Student: The target is an antitoxin Xre-like helix-turn-helix domain-containing protein from Gammaproteobacteria: MQALAQLDPKTVLSKALLNAGKDLGLTQAEVGAVIGRNRTRLRDGIDPASKEGELALLLIRLHRSLFALTGGQGPDMKHFMATPNHLSLGVPKEQIGSVQGLVKMVNLLDGLRGKI

The starting antibody Fv, with heavy (HC) and light (LC) chains each numbered sequentially, is: VH: QVQLVQSGAEVKKPGASVKVSCKASGYTFAQYSINWMRQAPGQGLEWMGWIVSLNGNTKYADKFQGRVTFTLDTSISTAYMELSRLRSDDTAVYYCARQSNIPPMLIDYWGQGTLVTVSS VL: DVVMTQSPLSLPVTLGQPASISCRSSQSLVTSAGNTLLHWYLQKPGQSPQLLIYKVSNRASGVPDRFSGSGSGTDFTLKISRVEAEDVGVYYCMQNTGISPTFGQGTKLEIK

The two are predicted to dock like this:
Amino acid sequence: MQALAQLDPKTVLSKALLNAGKDLGLTQAEVGAVIGRNRTRLRDGIDPASKEGELALLLIRLHRSLFALTGGQGPDMKHFMATPNHLSLGVPKEQIGSVQGLVKMVNLLDGLRGKI
Amino acid sequence: QVQLVQSGAEVKKPGASVKVSCKASGYTFAQYSINWMRQAPGQGLEWMGWIVSLNGNTKYADKFQGRVTFTLDTSISTAYMELSRLRSDDTAVYYCARQSNIPPMLIDYWGQGTLVTVSS
Amino acid sequence: DVVMTQSPLSLPVTLGQPASISCRSSQSLVTSAGNTLLHWYLQKPGQSPQLLIYKVSNRASGVPDRFSGSGSGTDFTLKISRVEAEDVGVYYCMQNTGISPTFGQGTKLEIK
């Protein structure tokens, strides 16, 4: 862990987004498509209150739910994202390319966890 | 402990319909899917389709599309399979089985089976 | 659909001897994430199928260590190091790499 003096909320969100994307097996182009940002700017800070920030937080929430459901097993998370599944009747990494698809996926995974 | 208990054996005439129930216990019904398989006498396992208990999504094997319907009664944790326009070659033991919605998506627990005999 | 082909279809074995069952898939069962989704089931006489081995080589809870699975890609093997009377039944391989799972034809293991 680096010095706490470098914990800018916009930088923290950007780093968390990239970590979530990596664990889910998404390319940086795919992560960029989810939040509406060019892949070359993903390391720039992301304002959590912006539309990009809201979409980033949803992808991070998706990652947390899937992490809990798979017991943190990286290959299982990547398989879920890349493979057609019963819950959404499609391939999750393709479906989250739209806002409606991302929200639906978060809701489905939260439903599997029994989240309110 | 996980249990899937199916309804009893049935004898049907050709052209009729049959509805088999599968009551689940010992787990949170909404967190899994129910698969249906059948096994004709002396034959192997044949997948018929699945239903997602959380939202009712279904997939039917092409062979059964148009003849089979899966339904749920979530208030009693029960899945149903209805097969219509029965033929003698539909004589089989029908199984329900639980499947995880999360990878590796295992089909792990099976009901005891329901013999459906179709004869004139 | 992914076709699963087992051999042999009938396997008479002397009690206490090893047994080996082959399963071949019509396409790779390896996912883009590196998982191999090949599973084995045992259906004992008069019973419903039960999960025996998942993801090629992982024994389900309660399965004795005389059962082992191996293989890669499209070719898989289930081995029993020493067959016991309780191992009689029909063994099925199954894949679930997509939305529709498929089963092999089954291998009937019986004691000579």

Every structure and binding effect discussed here is predicted by computation, not measured.

What does the swap HC W50S do?

Tutor: HC Trp50, in CDR-H2, lies against the target's His86 and hydrogen-bonds to it. The mutant is a comparable predicted binder, so the starting design remains our reference. Serine keeps the hydrogen bond, and LC Ile99 gains contact with target Asn85 and His86, perhaps offsetting the missing ring.

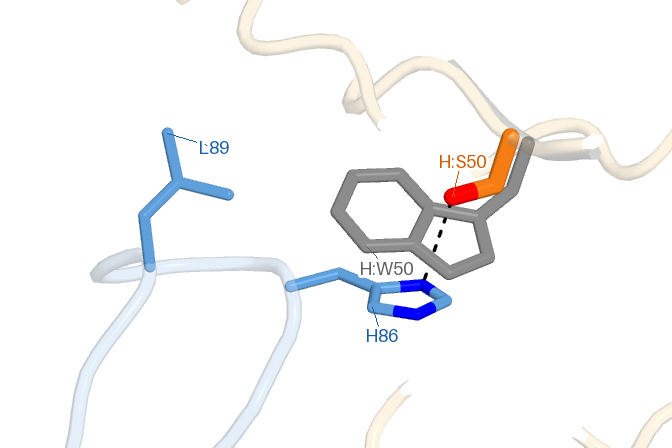
HC W50S, with the old side chain in gray, the new one in orange, and target His86 and Leu89 in blue. Throughout, dashed lines are the polar contacts of just the one model drawn; the text counts only contacts that most of the models share.

Student: And HC W50Y?

Tutor: This replaces the same partner of target His86 and gives a poorer predicted binder. The mutant cannot be placed reliably on the target. Since serine is tolerated, a large ring seems unnecessary; tyrosine may simply hold its hydroxyl in an awkward spot.

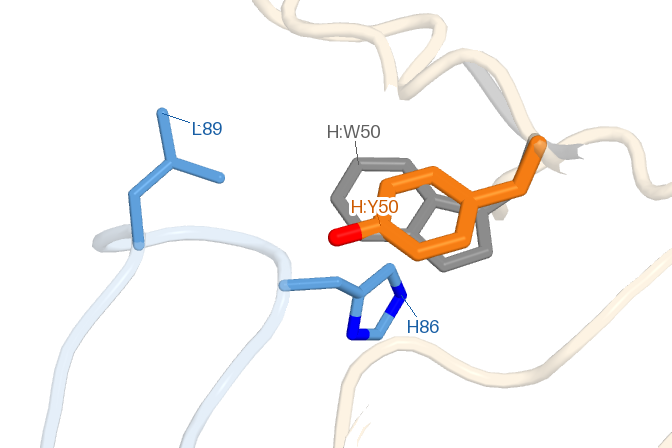
HC W50Y beside target His86 and Leu89.

Student: What about HC L54I with LC T31L?

Tutor: HC Leu54 grazes target Leu87, Leu108 and Leu112, while LC Thr31 rests on target His79. Predicted binding is about level, and neither swap is kept. The isoleucine meets target Leu112, and the new leucine meets target Thr83. Around target His86 and Leu87, some hydrogen bonds break and others form, possibly cancelling out.

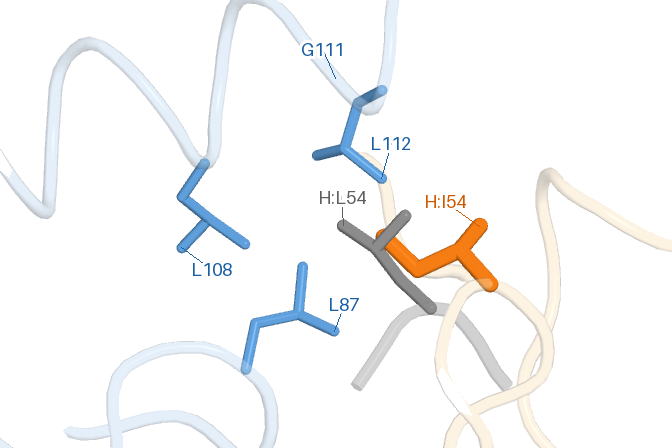
HC L54I with target Leu87, Leu108, Gly111 and Leu112.

Student: How does HC V52P with HC I102L fare?

Tutor: HC Val52 touches target His86, and HC Ile102, in CDR-H3, sits among target Leu69, Thr70, Phe80 and Leu112. The pair makes a far poorer predicted binder, with no dependable pose. Proline may distort CDR-H2, or leucine's branching may fit badly, but the effects cannot be separated.

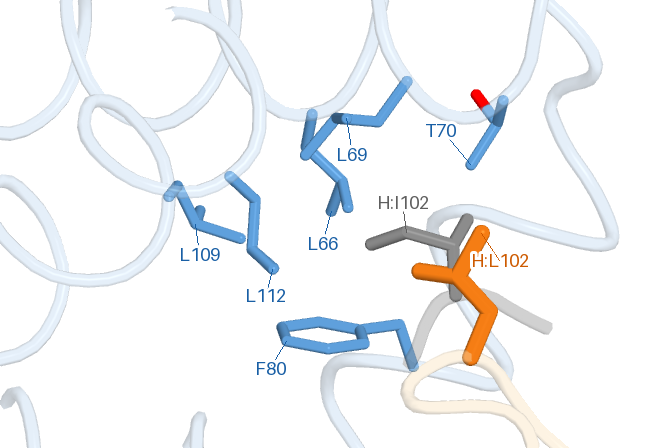
HC I102L among target Leu66, Leu69, Thr70, Phe80, Leu109 and Leu112.

Student: What happens with HC L54A?

Tutor: The leucine only brushes target Leu87, Leu108 and Leu112. The mutant is a much poorer predicted binder, and its placement is uncertain. Such light contacts hardly explain the drop, though the tolerance of isoleucine in the earlier pair suggests that hydrophobic bulk matters here.

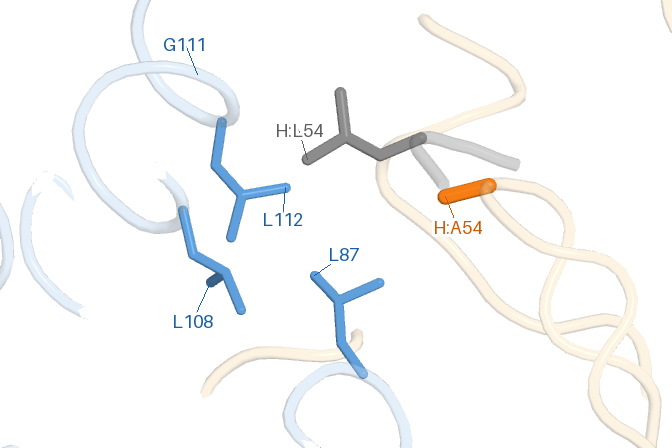
HC L54A near target Leu87, Leu108, Gly111 and Leu112.

Student: And HC N57L?

Tutor: HC Asn57, in CDR-H2, hydrogen-bonds to the target backbone at His86 and Leu87 and leans on Leu89. Leucine yields a poorer predicted binder with no trustworthy pose. It is similar in size but has no amide, so losing those bonds is the likely cost.

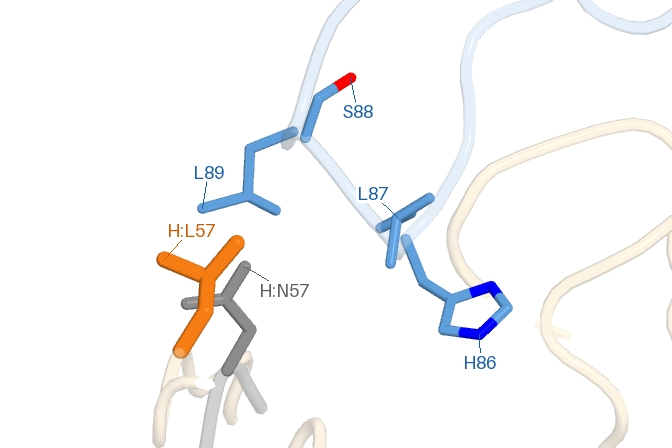
HC N57L alongside target His86, Leu87, Ser88 and Leu89.

Student: What about methionine there, HC N57M?

Tutor: Again the swap removes the amide that holds the target backbone. This is a far poorer predicted binder, and its contacts are unresolved. Flexibility apparently cannot substitute for hydrogen bonding, which both hydrophobic replacements give up.

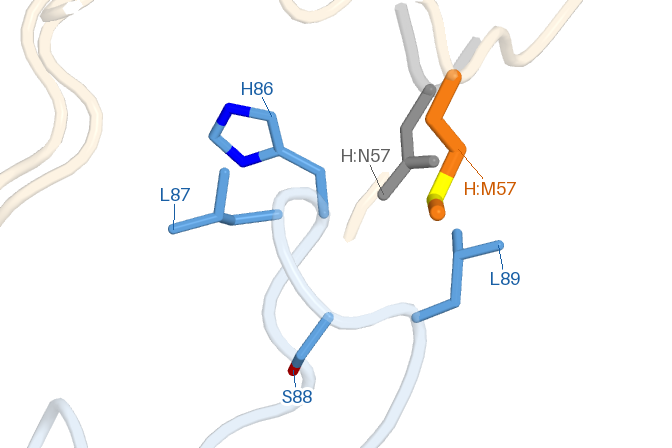
HC N57M alongside target His86, Leu87, Ser88 and Leu89.

Student: What does HC N55W do?

Tutor: HC Asn55, in the same loop, hydrogen-bonds to the backbone of target Leu87. A much poorer predicted binder results, without a reliable structure. Other mutants lose that bond at no overall cost, so tryptophan's bulk is the more plausible problem.

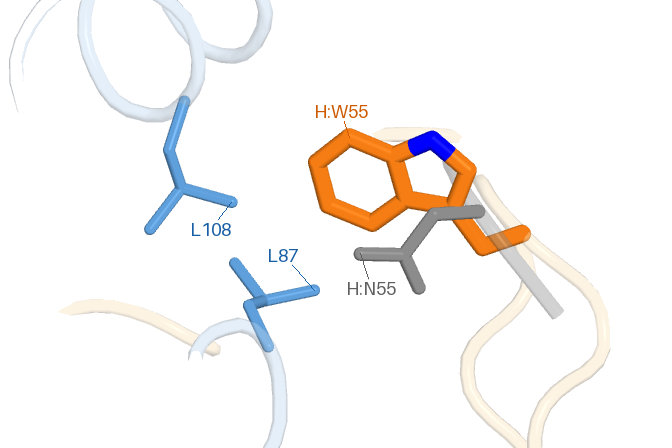
HC N55W with target Leu87 and Leu108.

Student: And HC I102Y together with HC P104V?

Tutor: HC Ile102 occupies the largely hydrophobic patch around target Leu69 and Phe80, while HC Pro104 skims target Asp76. The mutant is a far poorer predicted binder whose pose is unsettled. Tyrosine might crowd the patch, or losing proline might loosen CDR-H3; neither can be blamed alone.

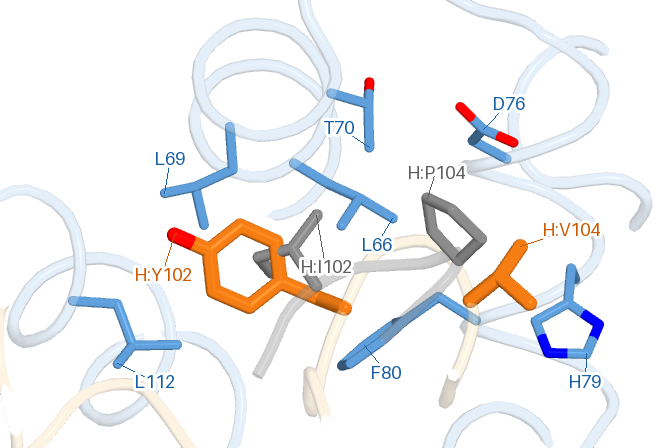
HC I102Y and HC P104V with target Leu66, Leu69, Thr70, Asp76, His79, Phe80 and Leu112.

Student: How about LC I99L?

Tutor: LC Ile99, in CDR-L3, contacts target Pro84. This mutant is a better predicted binder and becomes the reference. Leucine lies along target Pro84, Asn85 and His86, probably because branching farther from the backbone suits that loop's shape. Elsewhere, HC Leu54 reaches target Gly111, and HC Gln99 meets target His86.

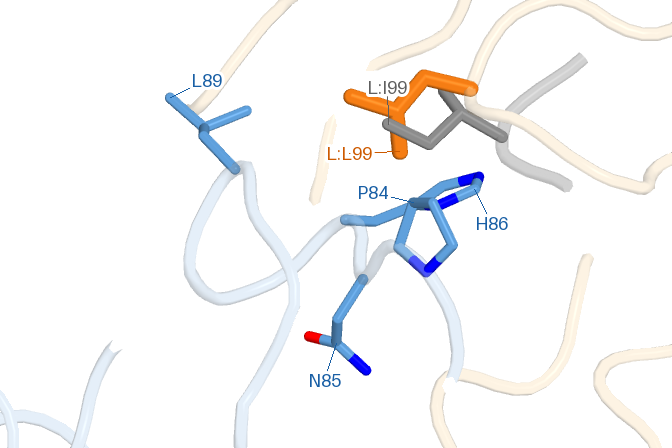
LC I99L beside target Pro84, Asn85, His86 and Leu89.

Student: What does adding HC P103K do?

Tutor: HC Pro103, in CDR-H3, nestles against target Asp76, His79 and Phe80. The mutant is about as good a predicted binder as the reference, so proline stays. Lysine only grazes target Leu69, Asp76 and His79, but its neighbours may compensate: the HC Asn101 backbone bonds to target Asn85, HC Ile102 reaches target Leu66, and HC Pro104 meets target His79.

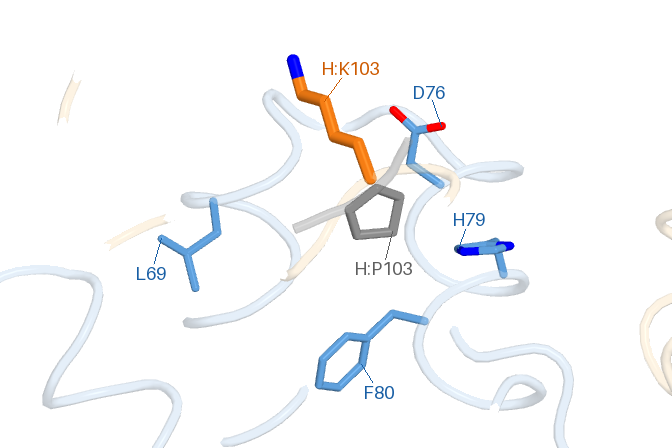
HC P103K near target Leu69, Asp76, His79 and Phe80.

Student: And LC N35D?

Tutor: In the current reference, LC Asn35 of CDR-L1 makes only glancing contact with target Pro75 and His79. Aspartate gives a better predicted binder and joins LC I99L in the reference. It settles against target His79, whose ring may favor a nearby carboxylate. Meanwhile, HC Ser33 replaces HC Gln99 as a hydrogen-bond partner of target His86, and LC Leu99 reaches target Leu89.

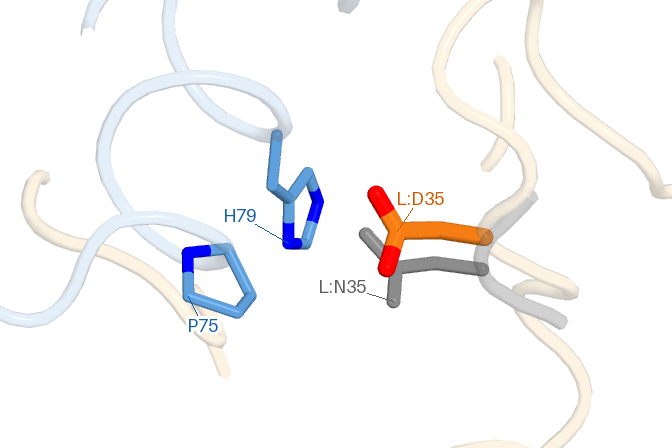
LC N35D with target Pro75 and His79.

Student: What about HC S33R?

Tutor: HC Ser33, in CDR-H1, makes that bond to target His86. With arginine, the design is a far poorer predicted binder and has no credible pose. A long, charged side chain probably cannot fit where the small hydroxyl does.

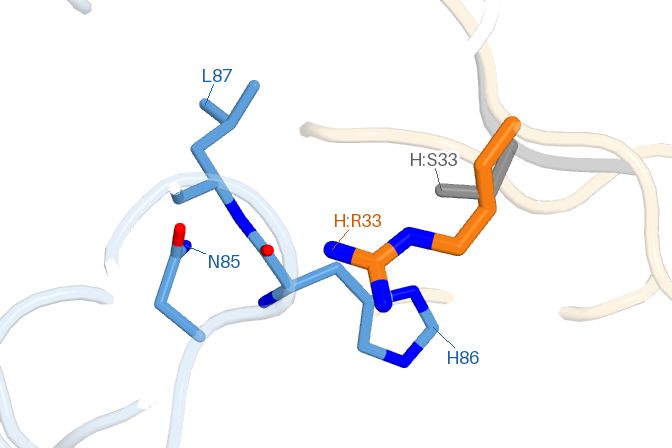
HC S33R, laid onto the earlier design's pose, with target Asn85, His86 and Leu87.

Student: How does HC Q31R with LC T31N fare?

Tutor: HC Gln31, in CDR-H1, hydrogen-bonds to the backbone of target Leu112, and LC Thr31, in CDR-L1, now just brushes target Thr83. Together the swaps make a better predicted binder, and both enter the reference. Arginine keeps the backbone bond, asparagine adds a hydrogen bond to target Thr83, and HC Pro103 gains contact with target Thr70. The added bond is a plausible reason, but neither swap is assessed alone.

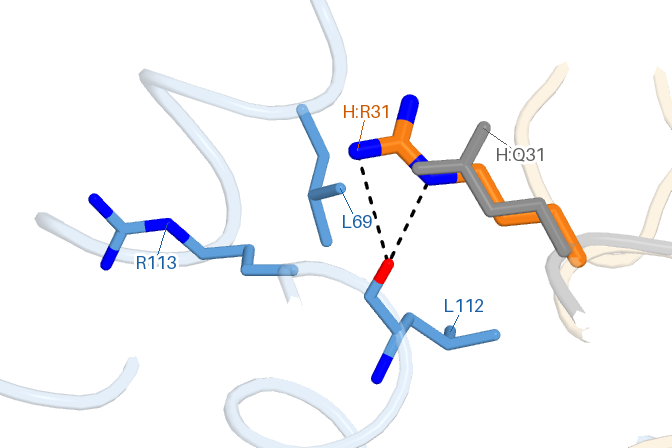
HC Q31R near target Leu69, Leu112 and Arg113.

Student: And LC N31Y?

Tutor: That replaces the asparagine bonded to target Thr83. The mutant is a much poorer predicted binder, so asparagine stays. Tyrosine lies against target Thr83 and Pro84 without the hydrogen bond, and HC Arg31 and HC Ser33 lose theirs too. The ring may shift the antibody enough to outweigh the contacts gained elsewhere.

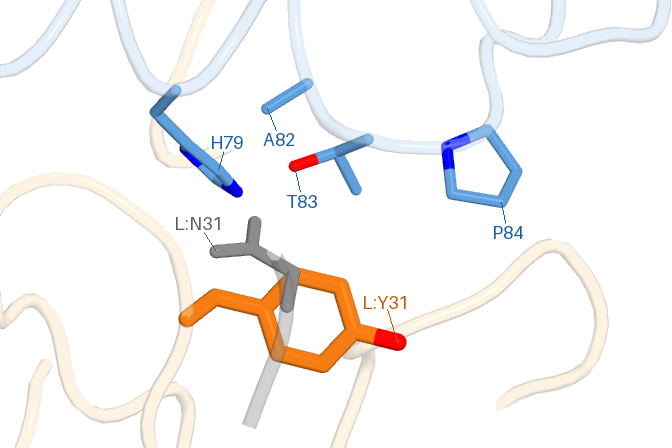
LC N31Y beside target His79, Ala82, Thr83 and Pro84.

Student: Which design is best overall?

Tutor: The one carrying HC Q31R, LC T31N, LC N35D and LC I99L. It is a far better predicted binder than the start, with a confidently modelled interface: VH: QVQLVQSGAEVKKPGASVKVSCKASGYTFARYSINWMRQAPGQGLEWMGWIVSLNGNTKYADKFQGRVTFTLDTSISTAYMELSRLRSDDTAVYYCARQSNIPPMLIDYWGQGTLVTVSS VL: DVVMTQSPLSLPVTLGQPASISCRSSQSLVNSAGDTLLHWYLQKPGQSPQLLIYKVSNRASGVPDRFSGSGSGTDFTLKISRVEAEDVGVYYCMQNTGLSPTFGQGTKLEIK

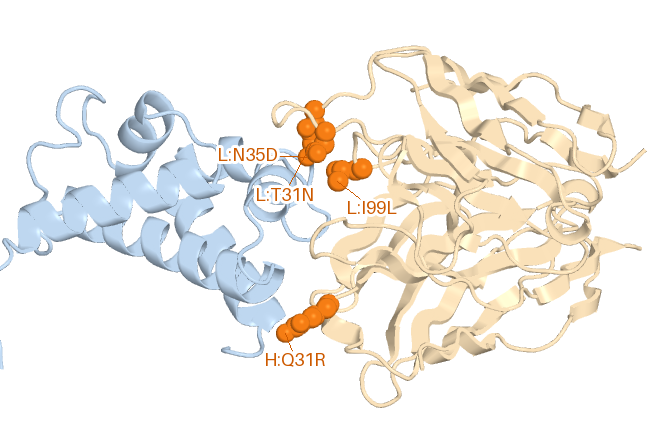
The whole final complex, with the target in pale blue, the binder in pale orange, and side chains that differ from the start as orange spheres.

Student: So what does this target want from a binder?

Tutor: The predictions favor a close polar fit around the target loop containing His86 and Leu87. HC Ser33 and HC Trp50 bond to the histidine, with serine also tolerated at HC position 50, while the amide of HC Asn57 holds the backbone. HC Val52 and LC Leu99 add aliphatic packing along that loop.

On the target helices, they favor hydrophobic side chains: HC Leu54 near target Leu112, HC Ile102 on target Leu69, and HC Pro103 and HC Met105 on target Phe80. Polar partners complete the interface, with LC Asp35 at target His79 and, favored as a pair, LC Asn31 at target Thr83 and HC Arg31 at the backbone of target Leu112.

They disfavor bulky replacements at HC Ser33, HC Asn55 and LC Asn31, hydrophobic ones at HC Asn57, tyrosine at HC position 50, and trimming HC Leu54 to alanine. Both paired swaps involving HC Ile102 are also disfavored, though that position's own share remains unknown.